# Mutating a nanobody against a DUF4440 domain-containing protein

The target is a DUF4440 domain-containing protein: MTHADDDVNEAIAGELALLDPAVRASRARFEPLLDSEFVEVGSSGRRYTYEDMVAWLPDHEGGSPDNSPDGGPRYEPSSIEGVVLAPGLVHLTYETDFDGRRARRSSLWRRRSEETGWRMYYHQGTPVPSGAE

The starting nanobody, numbered sequentially rather than by an antibody scheme, is: QVQLVESGGGSVQAGGSLRLSCAASGVISSIIEMGWFRQAPGKQREFVAAIYTFSRPGYYADSVKGRFTITRDNAKNTMYLQMDSLKPEDTAVYYCNARTVTKNYRLTDYWGQGTQVTVSS

Predicted starting complex, target first:
């Protein structure tokens, strides 16, 4: 296993955590996974910053904060690929299915220091219309 | 399968310290994160602290920041929670948790049996 594989695996672990309803419902758990310069672009083209996510996400996530399953739909990721673009920078691409709604997703993970570890710097999901390849 | 065994709970006076341990066994290579949750009587189980198996610092619930420190000994496959400046509101059953990733990118949780921490005022 190479160092580049370790970096990609760490970014994937962070991505999977941020897809988890329990993590998304808990500021203490998701905030350390977001870079202070984090930006996301939604399907409408609207930008969401680190501050927007910290203020918004816990109030709108319906999951349990304690890892317990709640029986609701979950993001089902697939086809995860990662590339180390530069030291401390990983690009992940993957697809999700959420209650039949597919999206293709791209994330950049950044490691500013060993003390902060890997944090999501950028995320964008693009919906895949029904019948598209 | 992963098995987790906690130890180190007990009773102390407010301001005291305890150190919890959680030993992991079984298919431990799939573990990506270990952590502690706690449940006080009549309350829901709440997150306390966690640490990834790869290099990065532990992270904490606001209520324990600066008082609790989570560490991991890879050689012993054991995680520790150093609890300092304990308060009566820290009284709870503390559960060790391990999160694993399958090749289908699913997170699976494993839990220990729990260890009681009691802090007297």
């Amino acid at each position: 296993m190479t160092h580049a594989d370790d970096d990609v695996n760490e970014a994937i672990a962070g991505e999977l955590a941020l897809l988890d309803p329990a993590v998304r419902a808990s500021r203490a758990r998701f905030e350390p996974l977001l870079d202070s310069e984090f930006v996301e672009v939604g399907s409408s083209g609207r930008r969401y910053t680190y501050e927007d996510m910290v203020a918004w996400l816990p109030d709108h996530e319906g999951g349990s904060p304690d890892n317990s399953p709640d029986g609701g739909p979950r993001y089902e990721p697939s086809s995860i690929e990662g590339v180390v673009l530069a030291p401390g920078l990983v690009h992940l691409t993957y697809e999700t299915d959420f209650d039949g709604r597919r999206a293709r997703r791209s994330s950049l993970w950044r490691r500013r220091s060993e003390e902060t570890g890997w944090r999501m710097y950028y995320h964008q999901g693009t919906p895949v219309p029904s019948g598209a390849e | 399968q992963v098995q987790l065994v906690e130890s180190g709970g007990g009773s102390v006076q407010a301001g005291g310290s305890l150190r919890l341990s959680c030993a992991a066994s079984g298919v431990i290579s799939s573990i990506i994160e270990m952590g502690w949750f706690r449940q006080a009587p009549g309350k829901q189980r709440e997150f306390v602290a966690a640490i990834y198996t790869f290099s990065r610092p532990g992270y904490y619930a606001d209520s324990v920041k600066g008082r609790f420190t989570i560490t991991r000994d890879n050689a012993k496959n054991t995680m520790y929670l150093q609890m300092d400046s304990l308060k009566p509101e820290d009284t709870a059953v503390y559960y060790c948790n391990a999160r694993t990733v399958t090749k289908n990118y699913r997170l699976t949780d494993y839990w220990g049996q729990g260890t009681q921490v009691t802090v007297s005022s």

All structures and binding outcomes here are computed predictions, and none comes from an experiment.

1. The first design is Ile32→Lys/Asn104→Thr/Asp109→Ala. In the starting nanobody, Ile32 of CDR1 rests on target Ala13, while in CDR3 Asn104 grazes target Pro77 and Asp109 hydrogen-bonds to target Asn67. Our model suggests that these mutations greatly hinder recognition of the target, so they are dropped. Lys32 still reaches Ala13, but Thr104 and Ala109 have no stable partner, and the nanobody's Phe37 and Asn97 also let go of Asn67. Release of that target loop may be the cost, though no single mutation can be blamed.

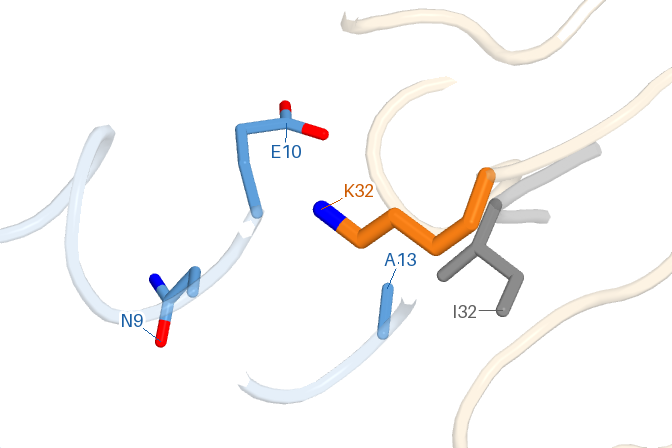
Ile32→Lys beside target Asn9, Glu10 and Ala13, with the old side chain gray, the new one orange and target residues blue. The close-ups each come from a single predicted structure, whose polar contacts are dashed; the text follows the consensus of the predictions, so the two can differ.

2. Arg99→Gln/Tyr105→Asn changes CDR3. Arg99 forms a salt bridge with target Asp20, close to the like charge of target Arg29, and Tyr105 lies on target Ile12, Leu16 and Ile80. As far as binding goes, the pair is predicted to be highly detrimental, and the starting design stays. The variant cannot be placed reliably on the target. Giving up a charge pair and an aromatic cover for a hydrophobic patch together is plausibly too much.

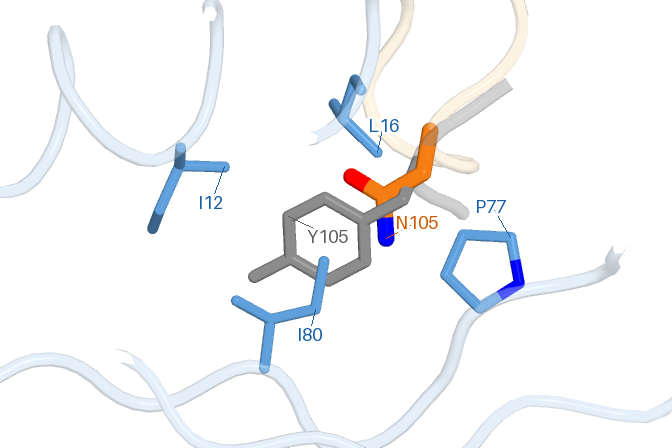
Tyr105→Asn with target Ile12, Leu16, Pro77 and Ile80.

3. Tyr59→Asp/Val101→Phe/Tyr105→Gly alters a CDR2 tyrosine lying against target Arg29 and Pro32, along with two CDR3 residues that share target Leu16. The combination likely disfavors complex formation by a wide margin and is discarded. With no dependable pose to inspect, we can only infer that glycine leaves the hydrophobic patch bare, or that phenylalanine crowds the space valine occupied.

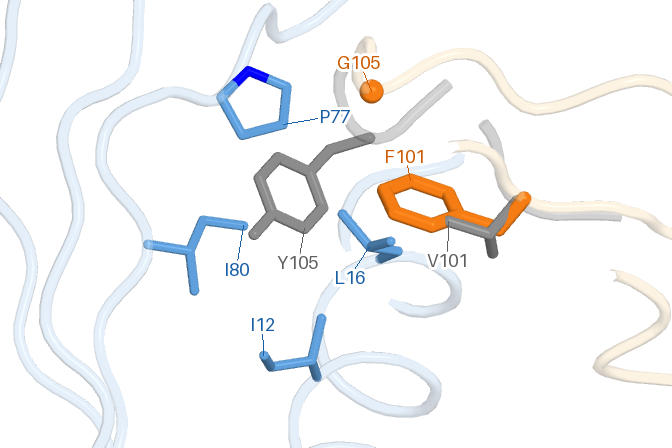
Tyr105→Gly and Val101→Phe, laid onto the earlier design's pose, near target Ile12, Leu16, Pro77 and Ile80.

4. Arg99→Leu, on its own, removes the CDR3 charge that sits near target Asp20 and Arg29. In the model it severely hinders recognition, so the starting design stands. Leu99 only brushes target Asp20, Val23 and Arg29. The nanobody shifts, its Glu33 pairing with Arg29 while its Phe37 and Asn97 lose target Asn67. In this sequence, the Asp20 salt bridge seems to help hold the pose.

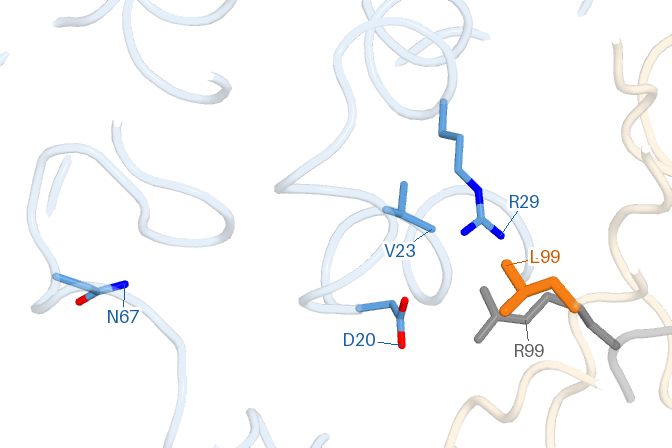
Arg99→Leu among target Asp20, Val23, Arg29 and Asn67.

5. Next comes Tyr52→Val/Arg56→Ile/Arg99→His. In CDR2, Tyr52 touches target Leu33 and Arg56 hydrogen-bonds to the backbone of target Pro32 and Trp118; Arg99 pairs with target Asp20. For predicted binding the set is very detrimental, and it is not kept. No trustworthy pose emerges, but valine has less reach than tyrosine, isoleucine has no side-chain donor and histidine is mostly uncharged, so several anchors may go at once.

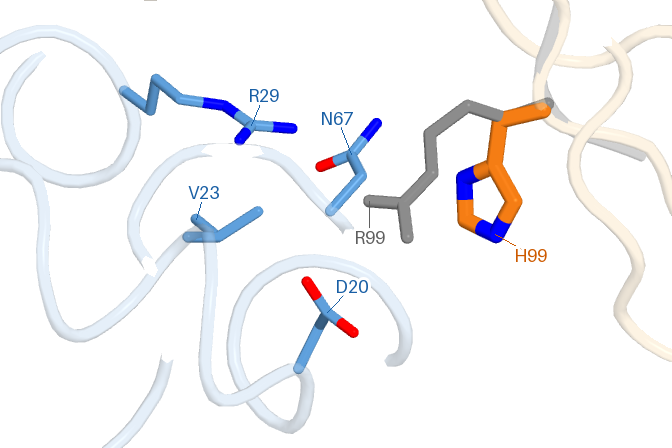
Arg99→His, laid onto the earlier design's pose, with target Asp20, Val23, Arg29 and Asn67.

6. Tyr52→Trp enlarges the CDR2 ring that leans on target Leu33. The mutation likely favors complex formation, and this becomes the best design so far. Trp52 keeps Leu33 and extends to target Ala13 and Ala17, while the nanobody's Tyr59 picks up target Ala28. The small alanines presumably leave a shallow nonpolar surface on their helix that an indole covers better than a phenol.

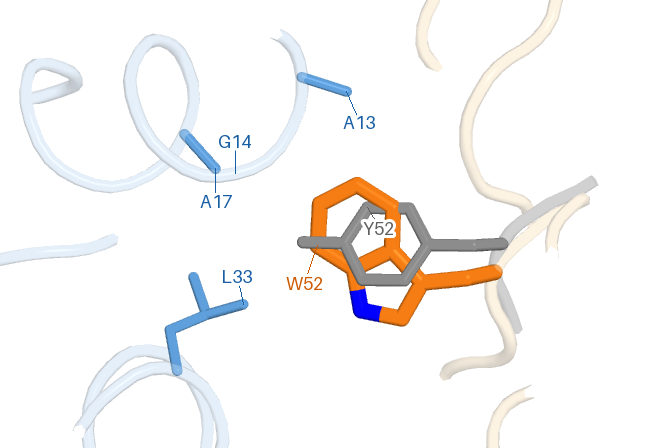
Tyr52→Trp with target Ala13, Gly14, Ala17 and Leu33.

7. Tyr59→Phe/Arg106→Gly/Asp109→Val is made on the Trp52 design. Tyr59 contacts target Ala28, Arg29 and Pro32; in CDR3, Arg106 bridges to target Glu76 beside Arg74, and Asp109 bonds to target Asn67. Our model suggests that recognition suffers badly, and the mutations are dropped. Phe59 keeps the tyrosine's partners, but Gly106 loses the salt bridge, Val109 finds no lasting contact and the pose moves. The CDR3 changes therefore look the likelier cause.

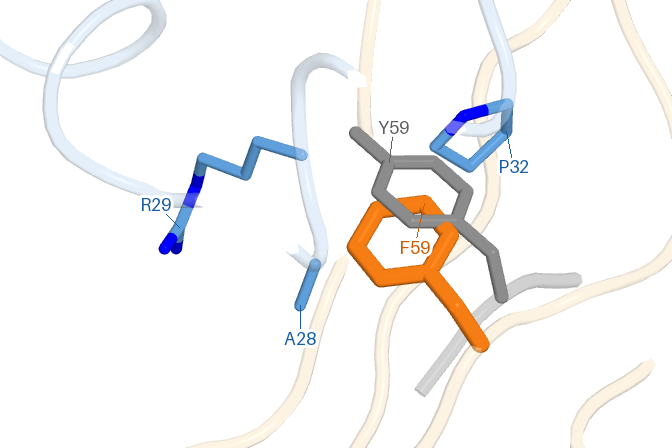
Tyr59→Phe against target Ala28, Arg29 and Pro32.

8. Asp109→Asn neutralizes the CDR3 side chain bonded to target Asn67 while keeping its shape. As far as binding goes, it is computed to be strongly detrimental, so Asp109 stays. Asn109 hydrogen-bonds to target Asp66 instead, and the nanobody's Tyr105 trades target Ile12 for Pro77. In this pose the carboxylate may help position CDR3, although such modest rearrangements hardly explain so large a loss.

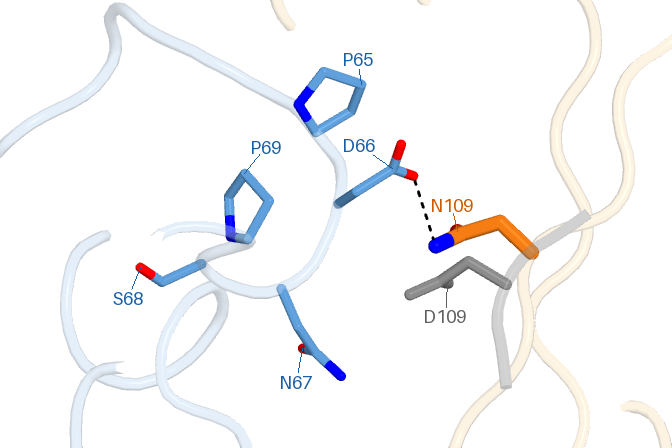
Asp109→Asn beside the target stretch from Pro65 to Pro69.

9. Asn97→His/Tyr105→Arg/Asp109→Ala lies wholly in CDR3. Asn97 now only skims target Asn67, Asp109 bonds to it, and Tyr105 covers target Ile12, Leu16 and Ile80. These mutations likely disfavor complex formation heavily and are set aside. His97 just reaches target Arg29, Ala109 has no stable contact, and Arg105 keeps Ile12 and Ile80 but loses Leu16. A flexible, charged chain is probably a poor substitute for the ring, but losing Asp109 could matter as much.

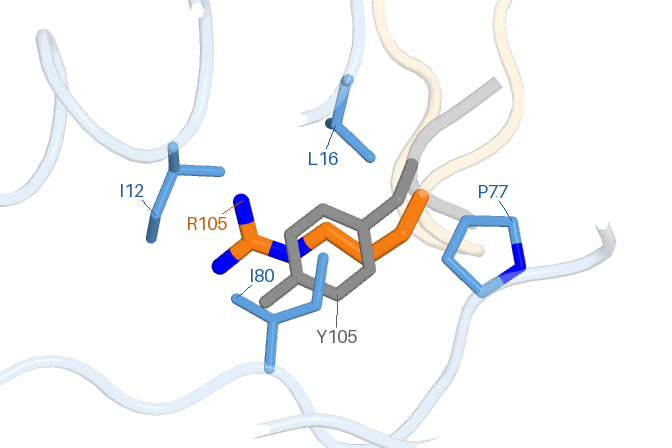
Tyr105→Arg with target Ile12, Leu16, Pro77 and Ile80.

10. In Thr53→Ser/Arg56→Ala/Thr102→Asn, the threonines, in CDR2 and CDR3 respectively, have no steady partner, whereas Arg56 lies against target Trp118 and bonds to its backbone. The model indicates that the set hinders recognition, and the Trp52 design remains the best so far. None of the new residues engages the target consistently, and the nanobody's Tyr105 slips off target Ile12. Truncating the arginine is the simplest explanation.

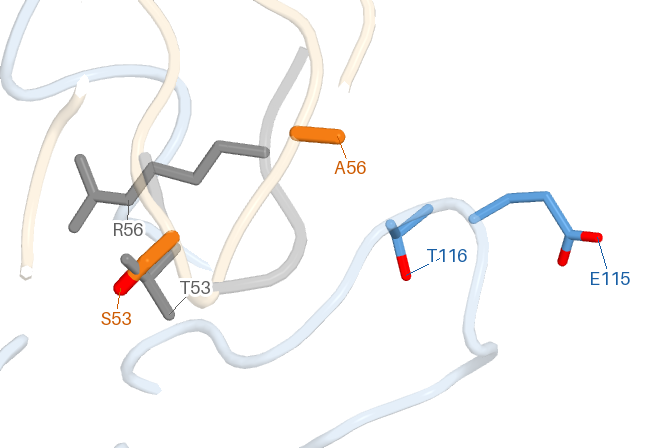
Arg56→Ala and Thr53→Ser near target Glu115 and Thr116, with the old binder laid onto the new pose.

11. Val101→Ile/Asp109→Gly adds a carbon to a CDR3 residue touching target Leu16 and removes the side chain bonded to target Asn67. The expected effect on binding is sharply detrimental, and neither mutation is kept. Ile101 gains target Ala13, Gly109 scarcely meets target Asp66, and the nanobody's Tyr105 again loses target Ile12. The extra packing apparently cannot offset losing the aspartate, and glycine may also loosen the loop.

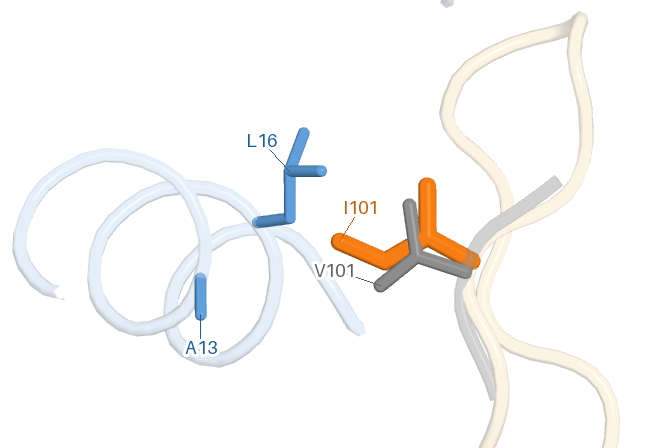
Val101→Ile with target Ala13 and Leu16.

12. Thr53→Ser/Pro57→Glu/Asp109→Asn combines two mutations seen earlier with one at the CDR2 proline resting on target Glu115. Thr53 has no stable contact, and Asp109 bonds to target Asn67. Together they likely favor complex formation, and all three are carried forward. The pose shifts, and Glu57 makes a salt bridge with target Arg119 and a main-chain hydrogen bond with Glu115, despite the latter's like charge. The nanobody's Ser55 also bonds to the Glu115 backbone, and its Phe54 reaches target Gly117 and Trp118.

Ser53 and Asn109 make no steady contact, which points to Glu57 without isolating it. Replacing proline frees a backbone NH, and the new CDR2 attachment may reduce reliance on Asn67. That would explain why Asp109→Asn, so costly alone, is tolerated here.

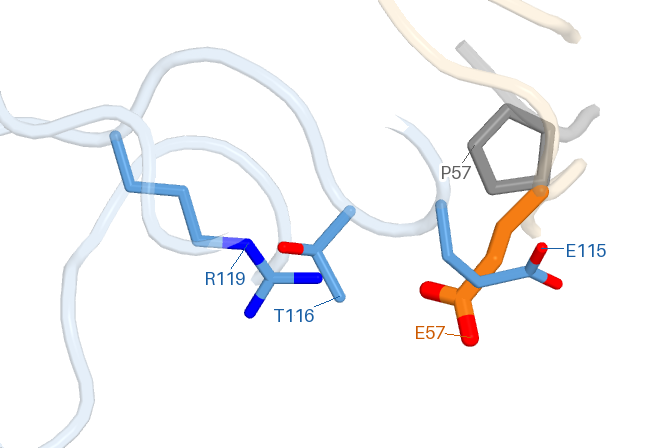
Pro57→Glu with target Glu115, Thr116 and Arg119.

13. Tyr59→His/Arg99→Leu follows on this background, where Tyr59 touches target Pro32 and Arg99 still pairs with target Asp20 near Arg29. Our model suggests that the pair enhances recognition, giving a new best design so far. His59 contacts Arg29 and Pro32, while Leu99 lightly touches target Val23 and Arg29. The nanobody's Glu33 forms a salt bridge with Arg29, and its Trp52 leaves target Ala13, gaining Val23 and a bond to the Arg29 backbone.

Removing a positive charge beside Arg29 may pay off once CDR2 is anchored. Arg99→Leu alone did badly in design 4, so the difference presumably lies in the intervening mutations, His59 or both.

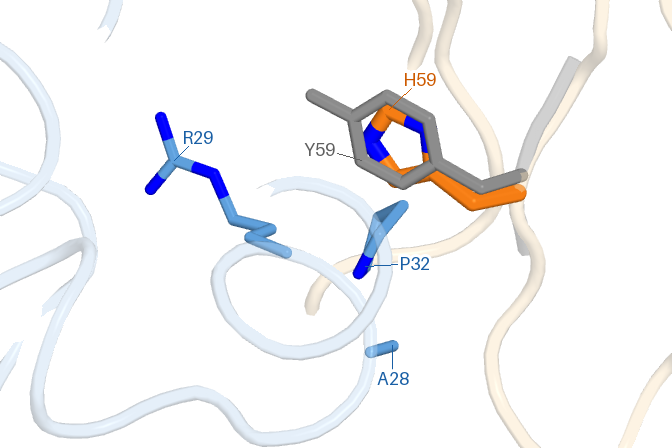
Tyr59→His against target Ala28, Arg29 and Pro32.

14. Phe54→Tyr/Arg56→Asn/Glu57→Asn reworks CDR2. Phe54 sits among target Glu10, Ala13, Gly14, Leu33 and Trp118, while Arg56 and Glu57 form salt bridges with target Glu114 and Arg119, respectively. As far as predicted binding goes, the change is highly detrimental, and it is dropped. Tyr54 keeps the same neighbors and both asparagines make main-chain hydrogen bonds, but the salt bridges vanish. Charge pairing thus seems to matter beyond backbone pairing, though the added hydroxyl may also carry a cost.

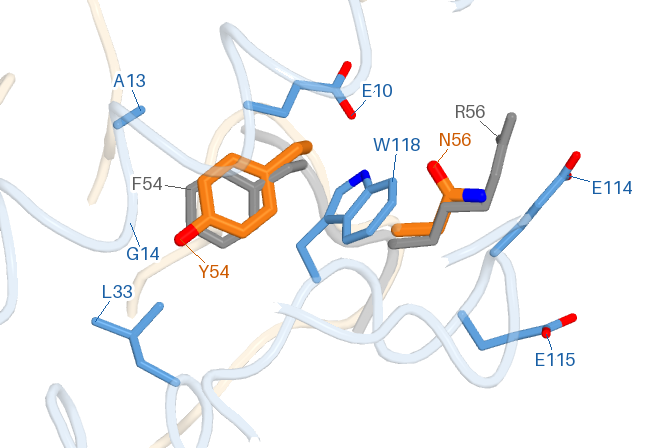
Phe54→Tyr and Arg56→Asn with target Glu10, Ala13, Leu33, Glu114, Glu115 and Trp118.

15. Phe54→Asn/Tyr105→Ile replaces the CDR2 ring lodged among target Ala13, Leu33 and Trp118 and the CDR3 ring on target Ile12, Leu16 and Ile80. This likely disfavors complex formation, and both rings stay. Asn54 bonds to the Trp118 backbone but gives up target Ala13, Gly14 and Leu33, while Ile105 exchanges Ile12 for target Pro77. The new polar contacts probably fail to repay the lost aromatic packing.

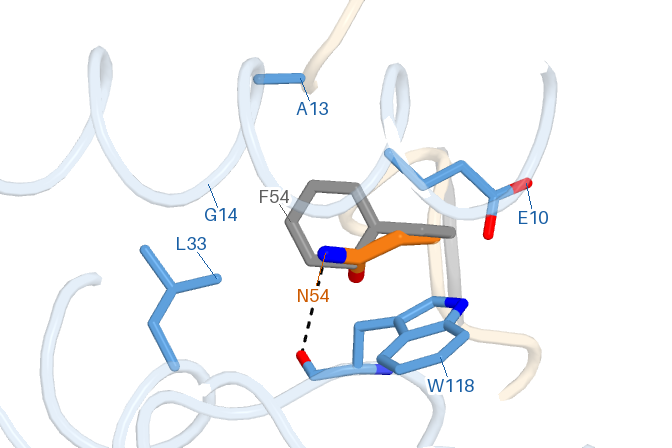
Phe54→Asn among target Glu10, Ala13, Gly14, Leu33 and Trp118.

16. Thr108→Val swaps a hydroxyl for a methyl at a CDR3 position with no stable target contact. Our model suggests that it does not appreciably affect recognition, and Thr108 is retained. Val108 has no consistent partner either, so a swap of similar size presumably goes unnoticed by the target.

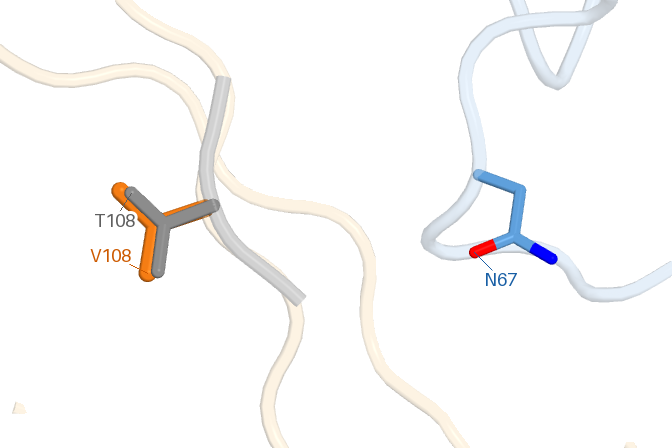
Thr108→Val shown with target Asn67.

The best design overall is design 13, which carries Tyr52→Trp/Thr53→Ser/Pro57→Glu/Tyr59→His/Arg99→Leu/Asp109→Asn. It is predicted to bind far better than the start, with a confidently modelled interface. Its sequence is: QVQLVESGGGSVQAGGSLRLSCAASGVISSIIEMGWFRQAPGKQREFVAAIWSFSREGHYADSVKGRFTITRDNAKNTMYLQMDSLKPEDTAVYYCNALTVTKNYRLTNYWGQGTQVTVSS

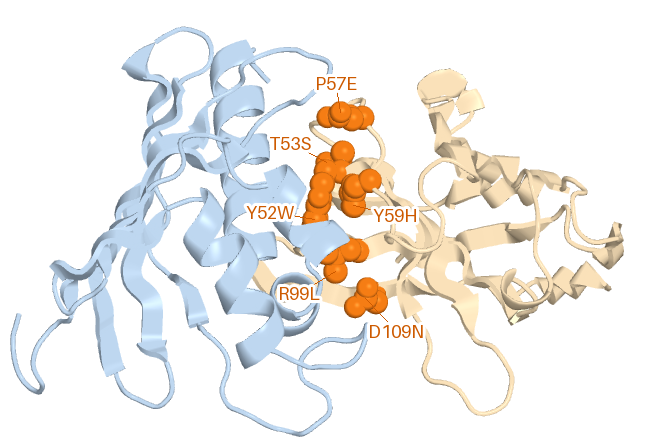
The final complex, with the target pale blue, the nanobody pale orange and side chains that differ from the start as orange spheres.

Against this target, the predictions favor aromatic side chains over the nonpolar helical surfaces. The nanobody's Trp52 covers target Ala17, Val23 and Leu33, its Phe54 fits among target Ala13, Gly14 and Trp118, and its Tyr105 covers target Ile12, Leu16 and Ile80. They also favor a CDR2 that pairs with the backbone around target Glu115, with Arg56 facing target Glu114 and Glu57 facing target Arg119. The nanobody's Glu33, Phe47 and His59 gather around target Arg29, although the Glu33 salt bridge also appears in poor designs and is not sufficient by itself.

The predictions argue against replacing the rings at nanobody positions 54 and 105 or neutralizing positions 56 and 57, though that evidence comes from combined mutations. Arg99 and Asp109 depend on context: the models favor keeping them until CDR2 holds the target's Glu115 loop through backbone bonds and charge pairs.